Nanobody design against a Bacillaceae DUF309 protein

The target was a DUF309 domain-containing protein from Bacillaceae, possibly one domain of a longer chain. Its site was mostly helical, with acidic and other polar side chains beside a leucine-rich patch.

Target sequence: MYPEEYIQYLVHFHADRDYFECHEVLEEYWKEADPRNKDSVWVGLILFAVSAYHHRRGNFKGAERTLRKSRSILDKVPLQLKELGISAREFTLLISGRLEGIAKGEPYSSPFIPLADHELASLCIRTAESLGLVWGSPSDLSDRMLIHRHSMRDRTDVILERKAAWDARNDTE

Starting nanobody: QLQLVESGGGLVQAGGSMRLSCAASRNINGFIVGWHRQAPGKQRELVAKIYLYRTIYADSVKGRFTISRDNTKNTVYLQMNSLKVEDTAVYYCAAGPISGEWAYWGQGTQVTVSS

Computed backbone of the complex, before any changes:
């Protein structure tokens, strides 16, 4: 059985292209499962999604930097990729091709992580459909919240969190 | 483990409104949460479900019911408007992984719609 957070990552990565949520869900899992391992397979997958996020925003330098780090991690853990139902060989080829394209300034295209486990792929497809999503959909570039989510959302959440913390301190008198 | 406690049920006249609450014992951000109902002599049916910002409704309640969540209170709501006698049932809150199995259930709350 695959971790629930990995299923969420795959669905967000391929169905609604929410790379911010890909980062959030695996970061939470990584901090619980292997918190001190900066070279874990989870960090490699997070950075792959972060690279796609930057590339989609036109930040080629950020896209290249994060993808190179992703590659350096994932090249060291091909058995862990296989255990996650990923074709390590095909994923390596995908990453190398994307790095070459980013270096040449090629525009973003929505990637597909090569799933060798067909039952995992079927589960993810059915899961996406049950949520009203379509597996393999390209990024919706008109969705401003999706594209700029990290930068647009953070200030409101921080203000609310600071107010809640202030209220808790002042209510304990 | 995740515990779910429903509240807000009771008696309401047809055409009226009622809001159900489902309080969770911890953060529900990674769960799909749904409201189900079971009328006397009938099978339990999904009414509405929510995952993050995505909502899905049974055809029988579309336009009348709204599912929402408040992550700061770990609570999911079902706002029921334009209630009909046919909506009379025990309403259950359930949660589970996004792959669709409802692993956690509340005890249920009775909603009775009188004519």
């Amino acid at each position: 059985m695959y971790p629930e957070e990995y299923i969420q990552y795959l669905v967000h990565f391929h169905a609604d292209r929410d790379y911010f949520e890909c980062h959030e869900v695996l970061e939470e899992y990584w901090k619980e499962a292997d918190p001190r391992n900066k070279d874990s397979v989870w960090v490699g997958l997070i950075l792959f999604a972060v690279s796609a996020y930057h590339h989609r925003r036109g930040n080629f330098k950020g896209a290249e930097r994060t993808l190179r780090k992703s590659r350096s991690i994932l090249d060291k853990v091909p058995l862990q990729l296989k255990e996650l139902g990923i074709s390590a060989r095909e994923f390596t080829l995908l990453i190398s091709g994307r790095l070459e394209g980013i270096a040449k300034g090629e525009p973003y295209s929505s990637p597909f992580i090569p799933l060798a486990d067909h039952e995992l792929a079927s589960l993810c497809i059915r899961t996406a459909e049950s949520l009203g999503l379509v597996w393999g959909s390209p990024s919706d570039l008109s969705d401003r919240m999706l594209i700029h989510r990290h930068s647009m959302r953070d200030r409101t959440d921080v203000i609310l969190e600071r107010k809640a913390a202030w209220d808790a301190r002042n209510d304990t008198e | 483990q995740l515990q779910l406690v429903e509240s807000g049920g009771g008696l309401v006249q047809a055409g009226g409104s009622m809001r159900l609450s489902c309080a969770a014992s911890r953060n529900i951000n990674g769960f799909i949460v749904g409201w189900h109902r079971q009328a006397p002599g009938k099978q339990r049916e999904l009414v509405a479900k929510i995952y993050l910002y995505r909502t899905i409704y049974a055809d029988s309640v579309k336009g009348r019911f709204t599912i929402s969540r408040d992550n700061t209170k770990n609570t999911v709501y079902l706002q029921m408007n334009s209630l009909k006698v046919e909506d009379t049932a025990v309403y259950y809150c359930a949660a589970g992984p996004i792959s669709g199995e409802w692993a956690y259930w509340g005890q249920g709350t009775q909603v009775t719609v009188s004519s």

All structures and binding effects here were computed, and none was measured in a laboratory. Numbering is sequential along each chain and follows no antibody scheme.

At the start, the binder's CDR1 touched target Q8, its CDR2 spanned target Q8, H12, D16, E21, S130, L131 and L133, and its CDR3 lay against target E4, Q8 and T127.

Round 1 tried R54I/S99L. In CDR2, binder R54 had formed a salt bridge with target D16 and rested on L133, while S99 in CDR3 had grazed target L123 and T127. Against the starting design, predicted binding was far worse. The model found no reliable pose. Losing the charge pair may have contributed, but neither replacement was tested alone.

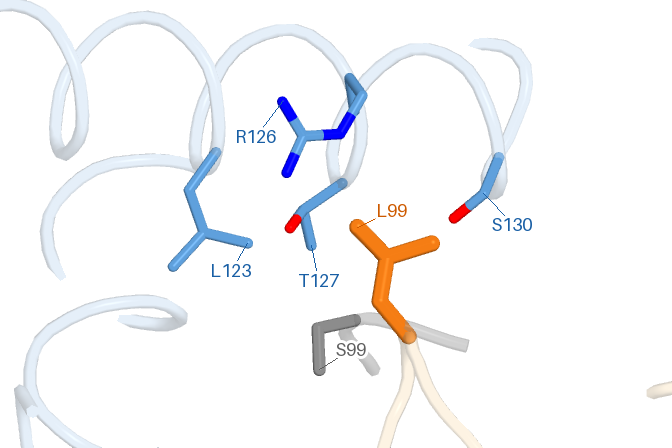
S99L beside target L123, R126, T127 and S130, with the old side chain gray, the new one orange and target residues blue. Dashes in these pictures mark polar contacts in a single prediction; a bond that most other predictions lack is treated as absent in the text.

Round 2 tried G30N/K49Y. The backbone of binder G30 in CDR1 had hydrogen-bonded to target Q8, and binder K49 in CDR2 to the backbone of target S130. The model suggested that the pair greatly diminished binding. The variant's placement was uncertain, so contacts could not show which replacement was responsible.

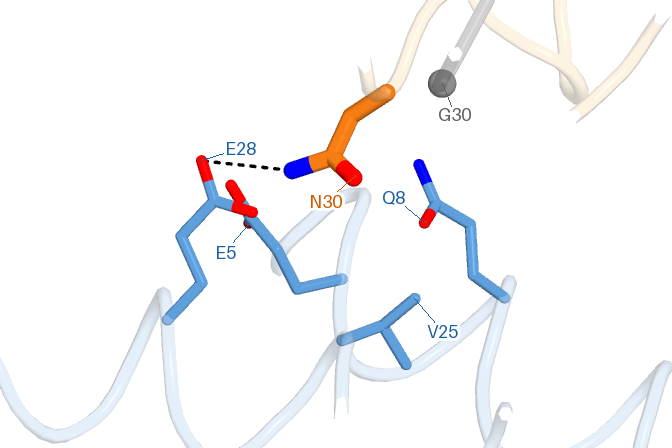
G30N with target E5, Q8, V25 and E28.

Round 3 made L52I in CDR2, where leucine had leaned on target E21. Per the model, this probably impaired recognition. Isoleucine still touched E21, and binder Y51 gained packing against target Q8, so the contacts did not explain the decline.

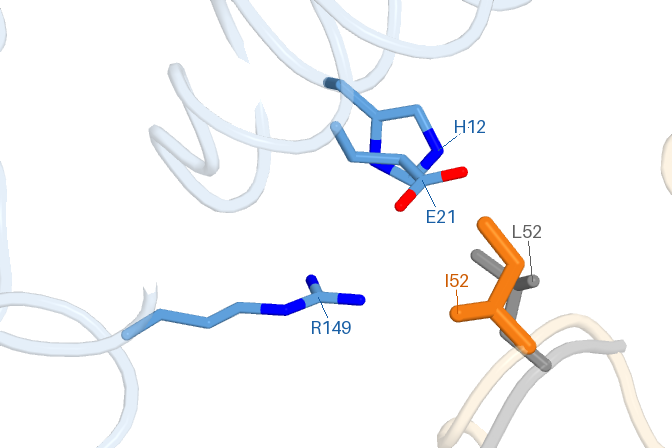
L52I with target H12, E21 and R149.

Round 4 made Y51I in CDR2. The tyrosine had hydrogen-bonded to target Q8 and H12 and packed against H12 and L131. With Y51I installed, the nanobody was expected to be a far inferior binder. No dependable pose emerged, plausibly because isoleucine has neither the hydroxyl nor the broad ring.

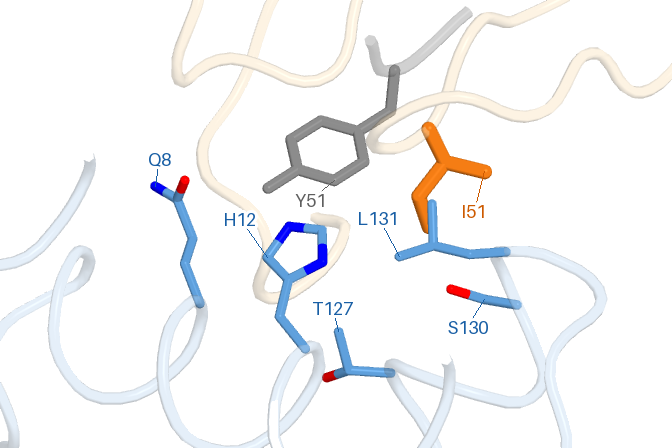
Y51I laid onto the earlier design's pose, with target Q8, H12, T127, S130 and L131.

Round 5 made G30R, where glycine had offered only its backbone bond to target Q8. The variant showed a predicted gain in affinity and became the current lead. Arginine kept that bond, formed salt bridges with target E21 and E28, and lay against V25. A long, positive side chain apparently suited an acidic patch that glycine could not reach.

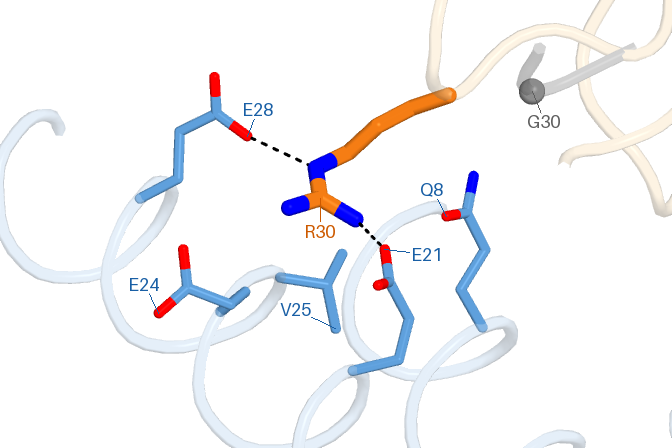
G30R with target Q8, E21, E24, V25 and E28.

Round 6 tried Y51Q, replacing the tyrosine that bonded to target Q8 and H12 and packed against both and L131. Relative to the current lead, computed binding was far worse. Glutamine kept the H12 bond and the L131 contact, and binder L52 now touched H12. The missing Q8 bond and reduced packing probably outweighed what remained.

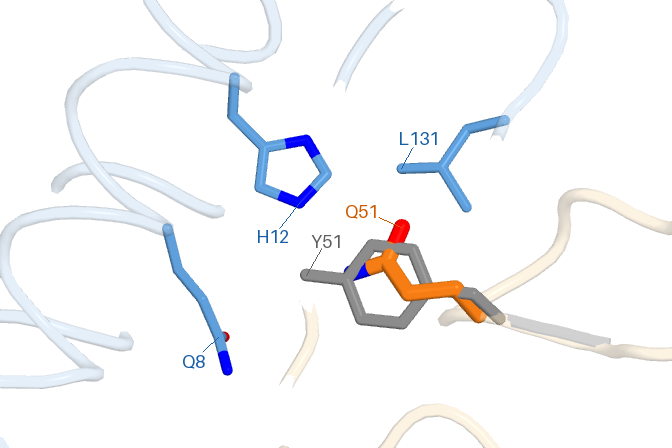
Y51Q with target Q8, H12 and L131.

Round 7 made I32W in CDR1, where isoleucine had only brushed target L131. From what the model said, this likely weakened binding. Tryptophan packed against L131, but the pose shifted, and the binder lost the K49 bond to target S130 and the I56 contact with L131. The bulky ring seemed to gain its contact by displacing others.

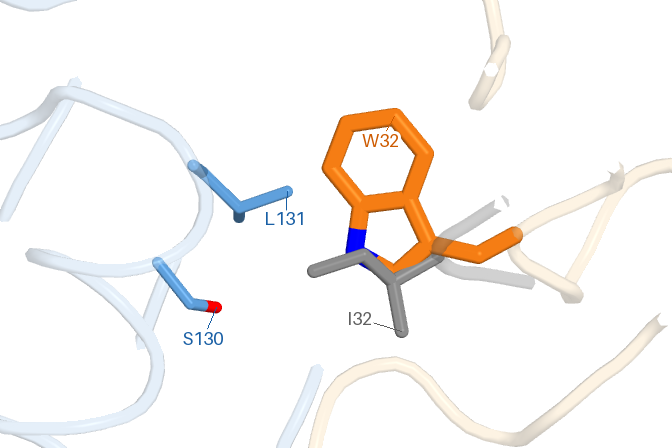
I32W with target S130 and L131.

Round 8 tried Y51L at the tyrosine lying among target Q8, H12 and L131. According to the model, recognition was probably severely impaired. The variant could not be placed with confidence, suggesting that hydrophobic bulk alone was no substitute for a hydrogen-bonding ring.

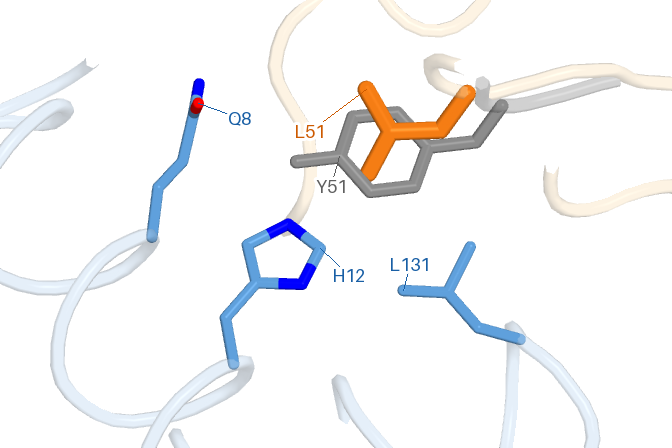
Y51L with target Q8, H12 and L131.

Round 9 made R30K. Arginine had paired with target E21 and E28 and touched V25. With lysine in place, the nanobody was predicted to be an inferior binder. The backbone bond to target Q8 and the E21 bridge survived, but the E28 and V25 contacts did not. Arginine's broader charged group was probably better able to span both glutamates.

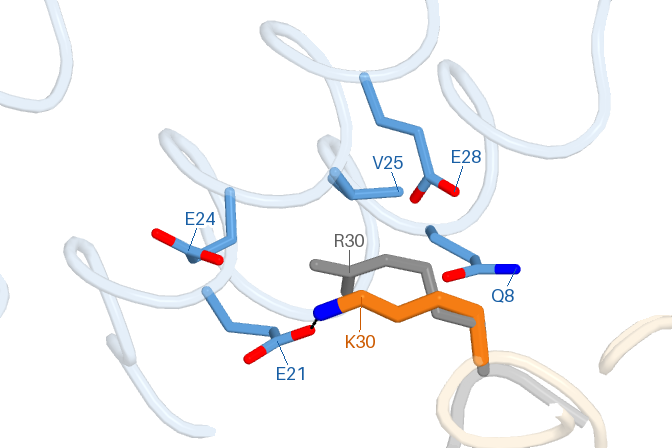
R30K with target Q8, E21, E24, V25 and E28.

Round 10 tried Y51W/I98D. Binder Y51 had engaged target Q8, H12 and L131, while I98 in CDR3 had made a backbone hydrogen bond to target E4 and packed against Q8 and T127. The variant showed a large loss in predicted affinity. It had no trustworthy pose. An oversized ring or a new negative charge near E4 could each have been responsible.

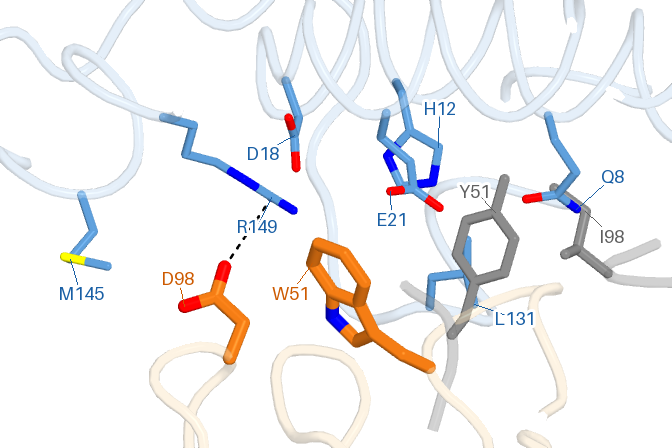
Y51W/I98D with target Q8, H12, D18, E21, L131, M145 and R149.

Round 11 tried R30H/I56M. Binder R30 had bridged target E21 and E28, and I56 in CDR2 had rested on target L131. The prediction was far worse than for the current lead. Histidine kept the backbone bond to target Q8 and touched E24, V25 and E28, but made hydrogen bonds in place of the salt bridges. Methionine made no lasting contact. Weaker charge pairing, lost packing or both may have mattered.

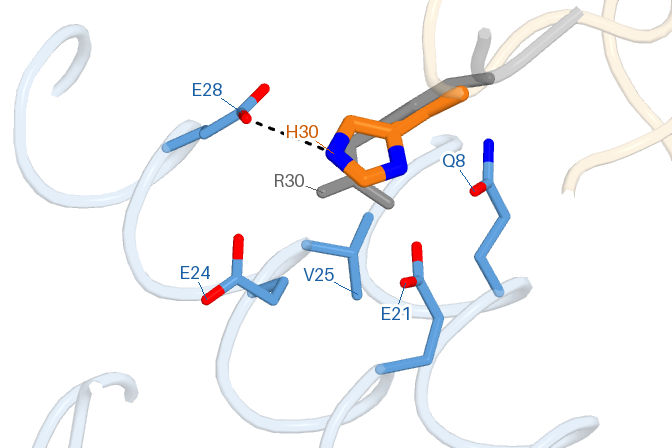
R30H with target Q8, E21, E24, V25 and E28.

Round 12 made I98L, where isoleucine had contacted target E4, Q8 and T127. The model indicated that this likely reduced binding. Leucine kept all those contacts and added target L131, so the contacts offered no clear reason.

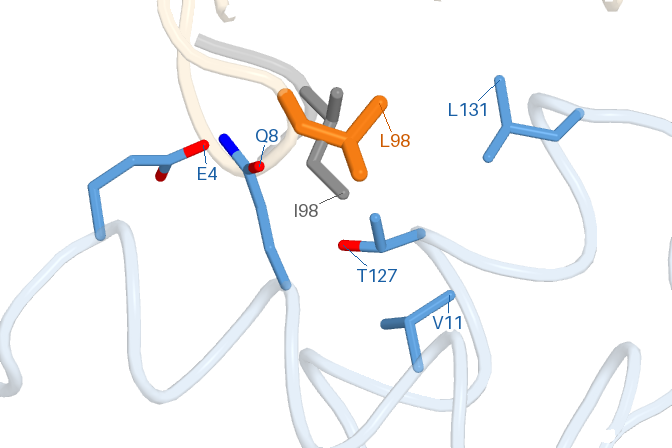
I98L with target E4, Q8, V11, T127 and L131.

Round 13 tried Y51L/I98R, replacing the tyrosine against target Q8, H12 and L131 and the isoleucine against E4, Q8 and T127. Per the model, recognition probably suffered greatly. No reliable pose was found. Y51L alone had done the same, so little could be learned about I98R.

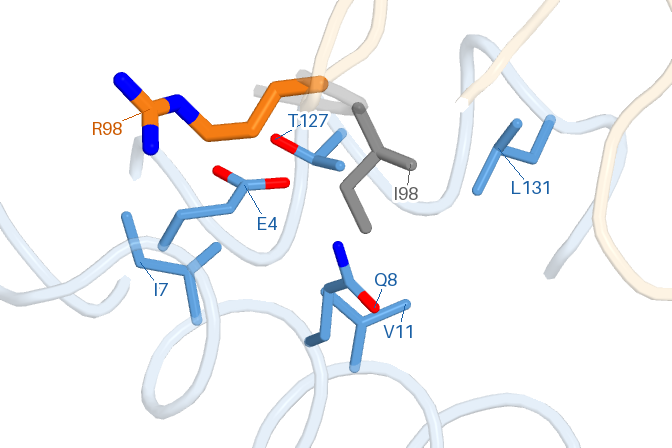
I98R laid onto the earlier design's pose, with target E4, I7, Q8, V11, T127 and L131.

Round 14 tried I32L/P97Q. Binder I32 had grazed target L131, and P97 in CDR3 had sat against target E4. With both installed, the nanobody was expected to be a superior binder, and it became the current lead, retaining R30. Each new residue made much the same contact as before, and binder S99 lost its contact with target L123. The contacts did not explain the gain, and neither replacement could be credited alone.

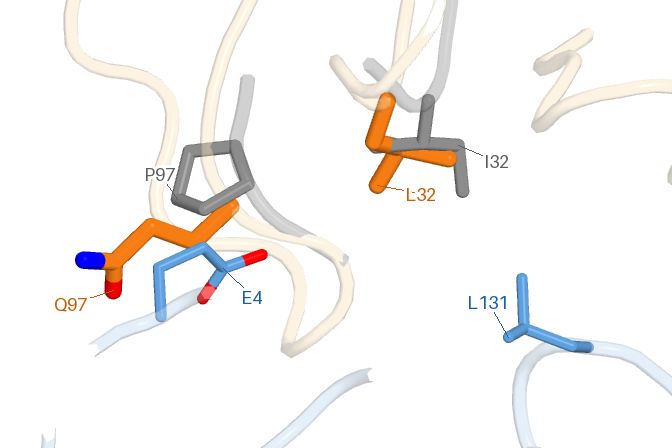
I32L/P97Q with target E4 and L131.

Round 15 made R54Y. Arginine had formed a salt bridge with target D16 and packed against D16 and L133. Assessed against the target, the variant gained predicted affinity and became the current lead. Tyrosine hydrogen-bonded to D16 and kept both packing contacts. Its ring may have fitted this partly hydrophobic spot better while still giving the aspartate a partner.

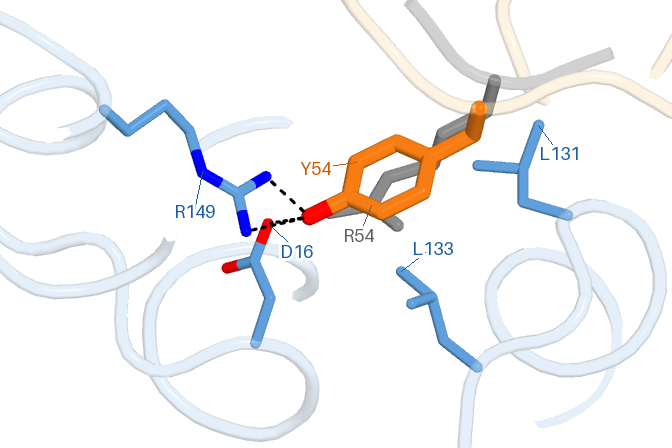
R54Y with target D16, L131, L133 and R149.

Round 16 made L52E at the leucine resting on target E21. Modelled binding was about equivalent to that of the current lead, which was kept. Glutamate still touched E21 and gained a hydrogen bond to target H12, while binder Y51 lost its packing against H12. That loss and repulsion from E21 may have offset the new bond.

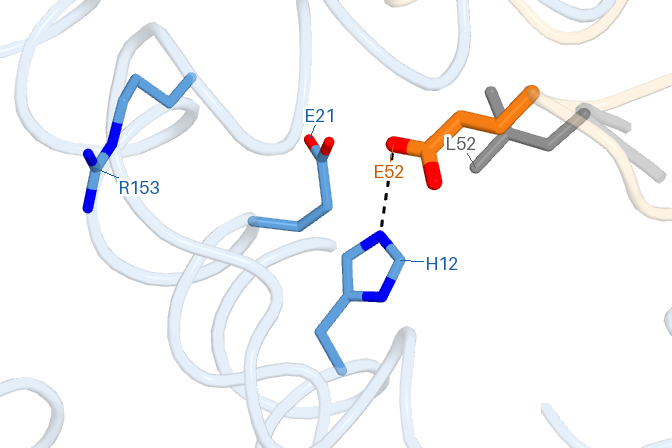
L52E with target H12, E21 and R153.

The best design overall carried G30R/I32L/R54Y/P97Q. It was predicted to bind far better than the start, with a confidently modelled interface.

Final sequence: QLQLVESGGGLVQAGGSMRLSCAASRNINRFLVGWHRQAPGKQRELVAKIYLYYTIYADSVKGRFTISRDNTKNTVYLQMNSLKVEDTAVYYCAAGQISGEWAYWGQGTQVTVSS

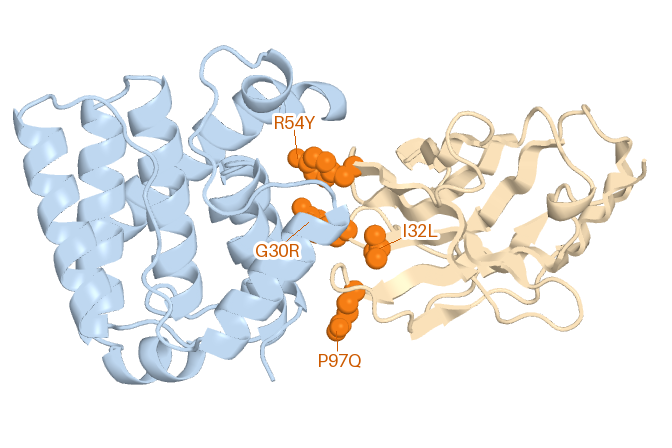
The final complex, with the target pale blue, the binder pale orange and side chains that differ from the start as orange spheres.

The predictions favored a binder built around Y51, which hydrogen-bonded to target Q8 and H12 and packed against L131. They preferred arginine at binder position 30 to span target E21 and E28, and tyrosine at 54 to meet target D16 and L133. Binder K49 and I56 held target S130 and L131, while binder I98 lay against target Q8, V11 and T127 and bonded through its backbone to E4. Binder position 52 accepted leucine or glutamate, and L32 and Q97 were favored as a pair.

The predictions argued against aliphatic residues or glutamine at binder position 51, lysine for arginine at 30, and tryptophan at 32. Even the conservative L52I and I98L were disfavored, suggesting that side-chain shape mattered along with charge and hydrophobicity.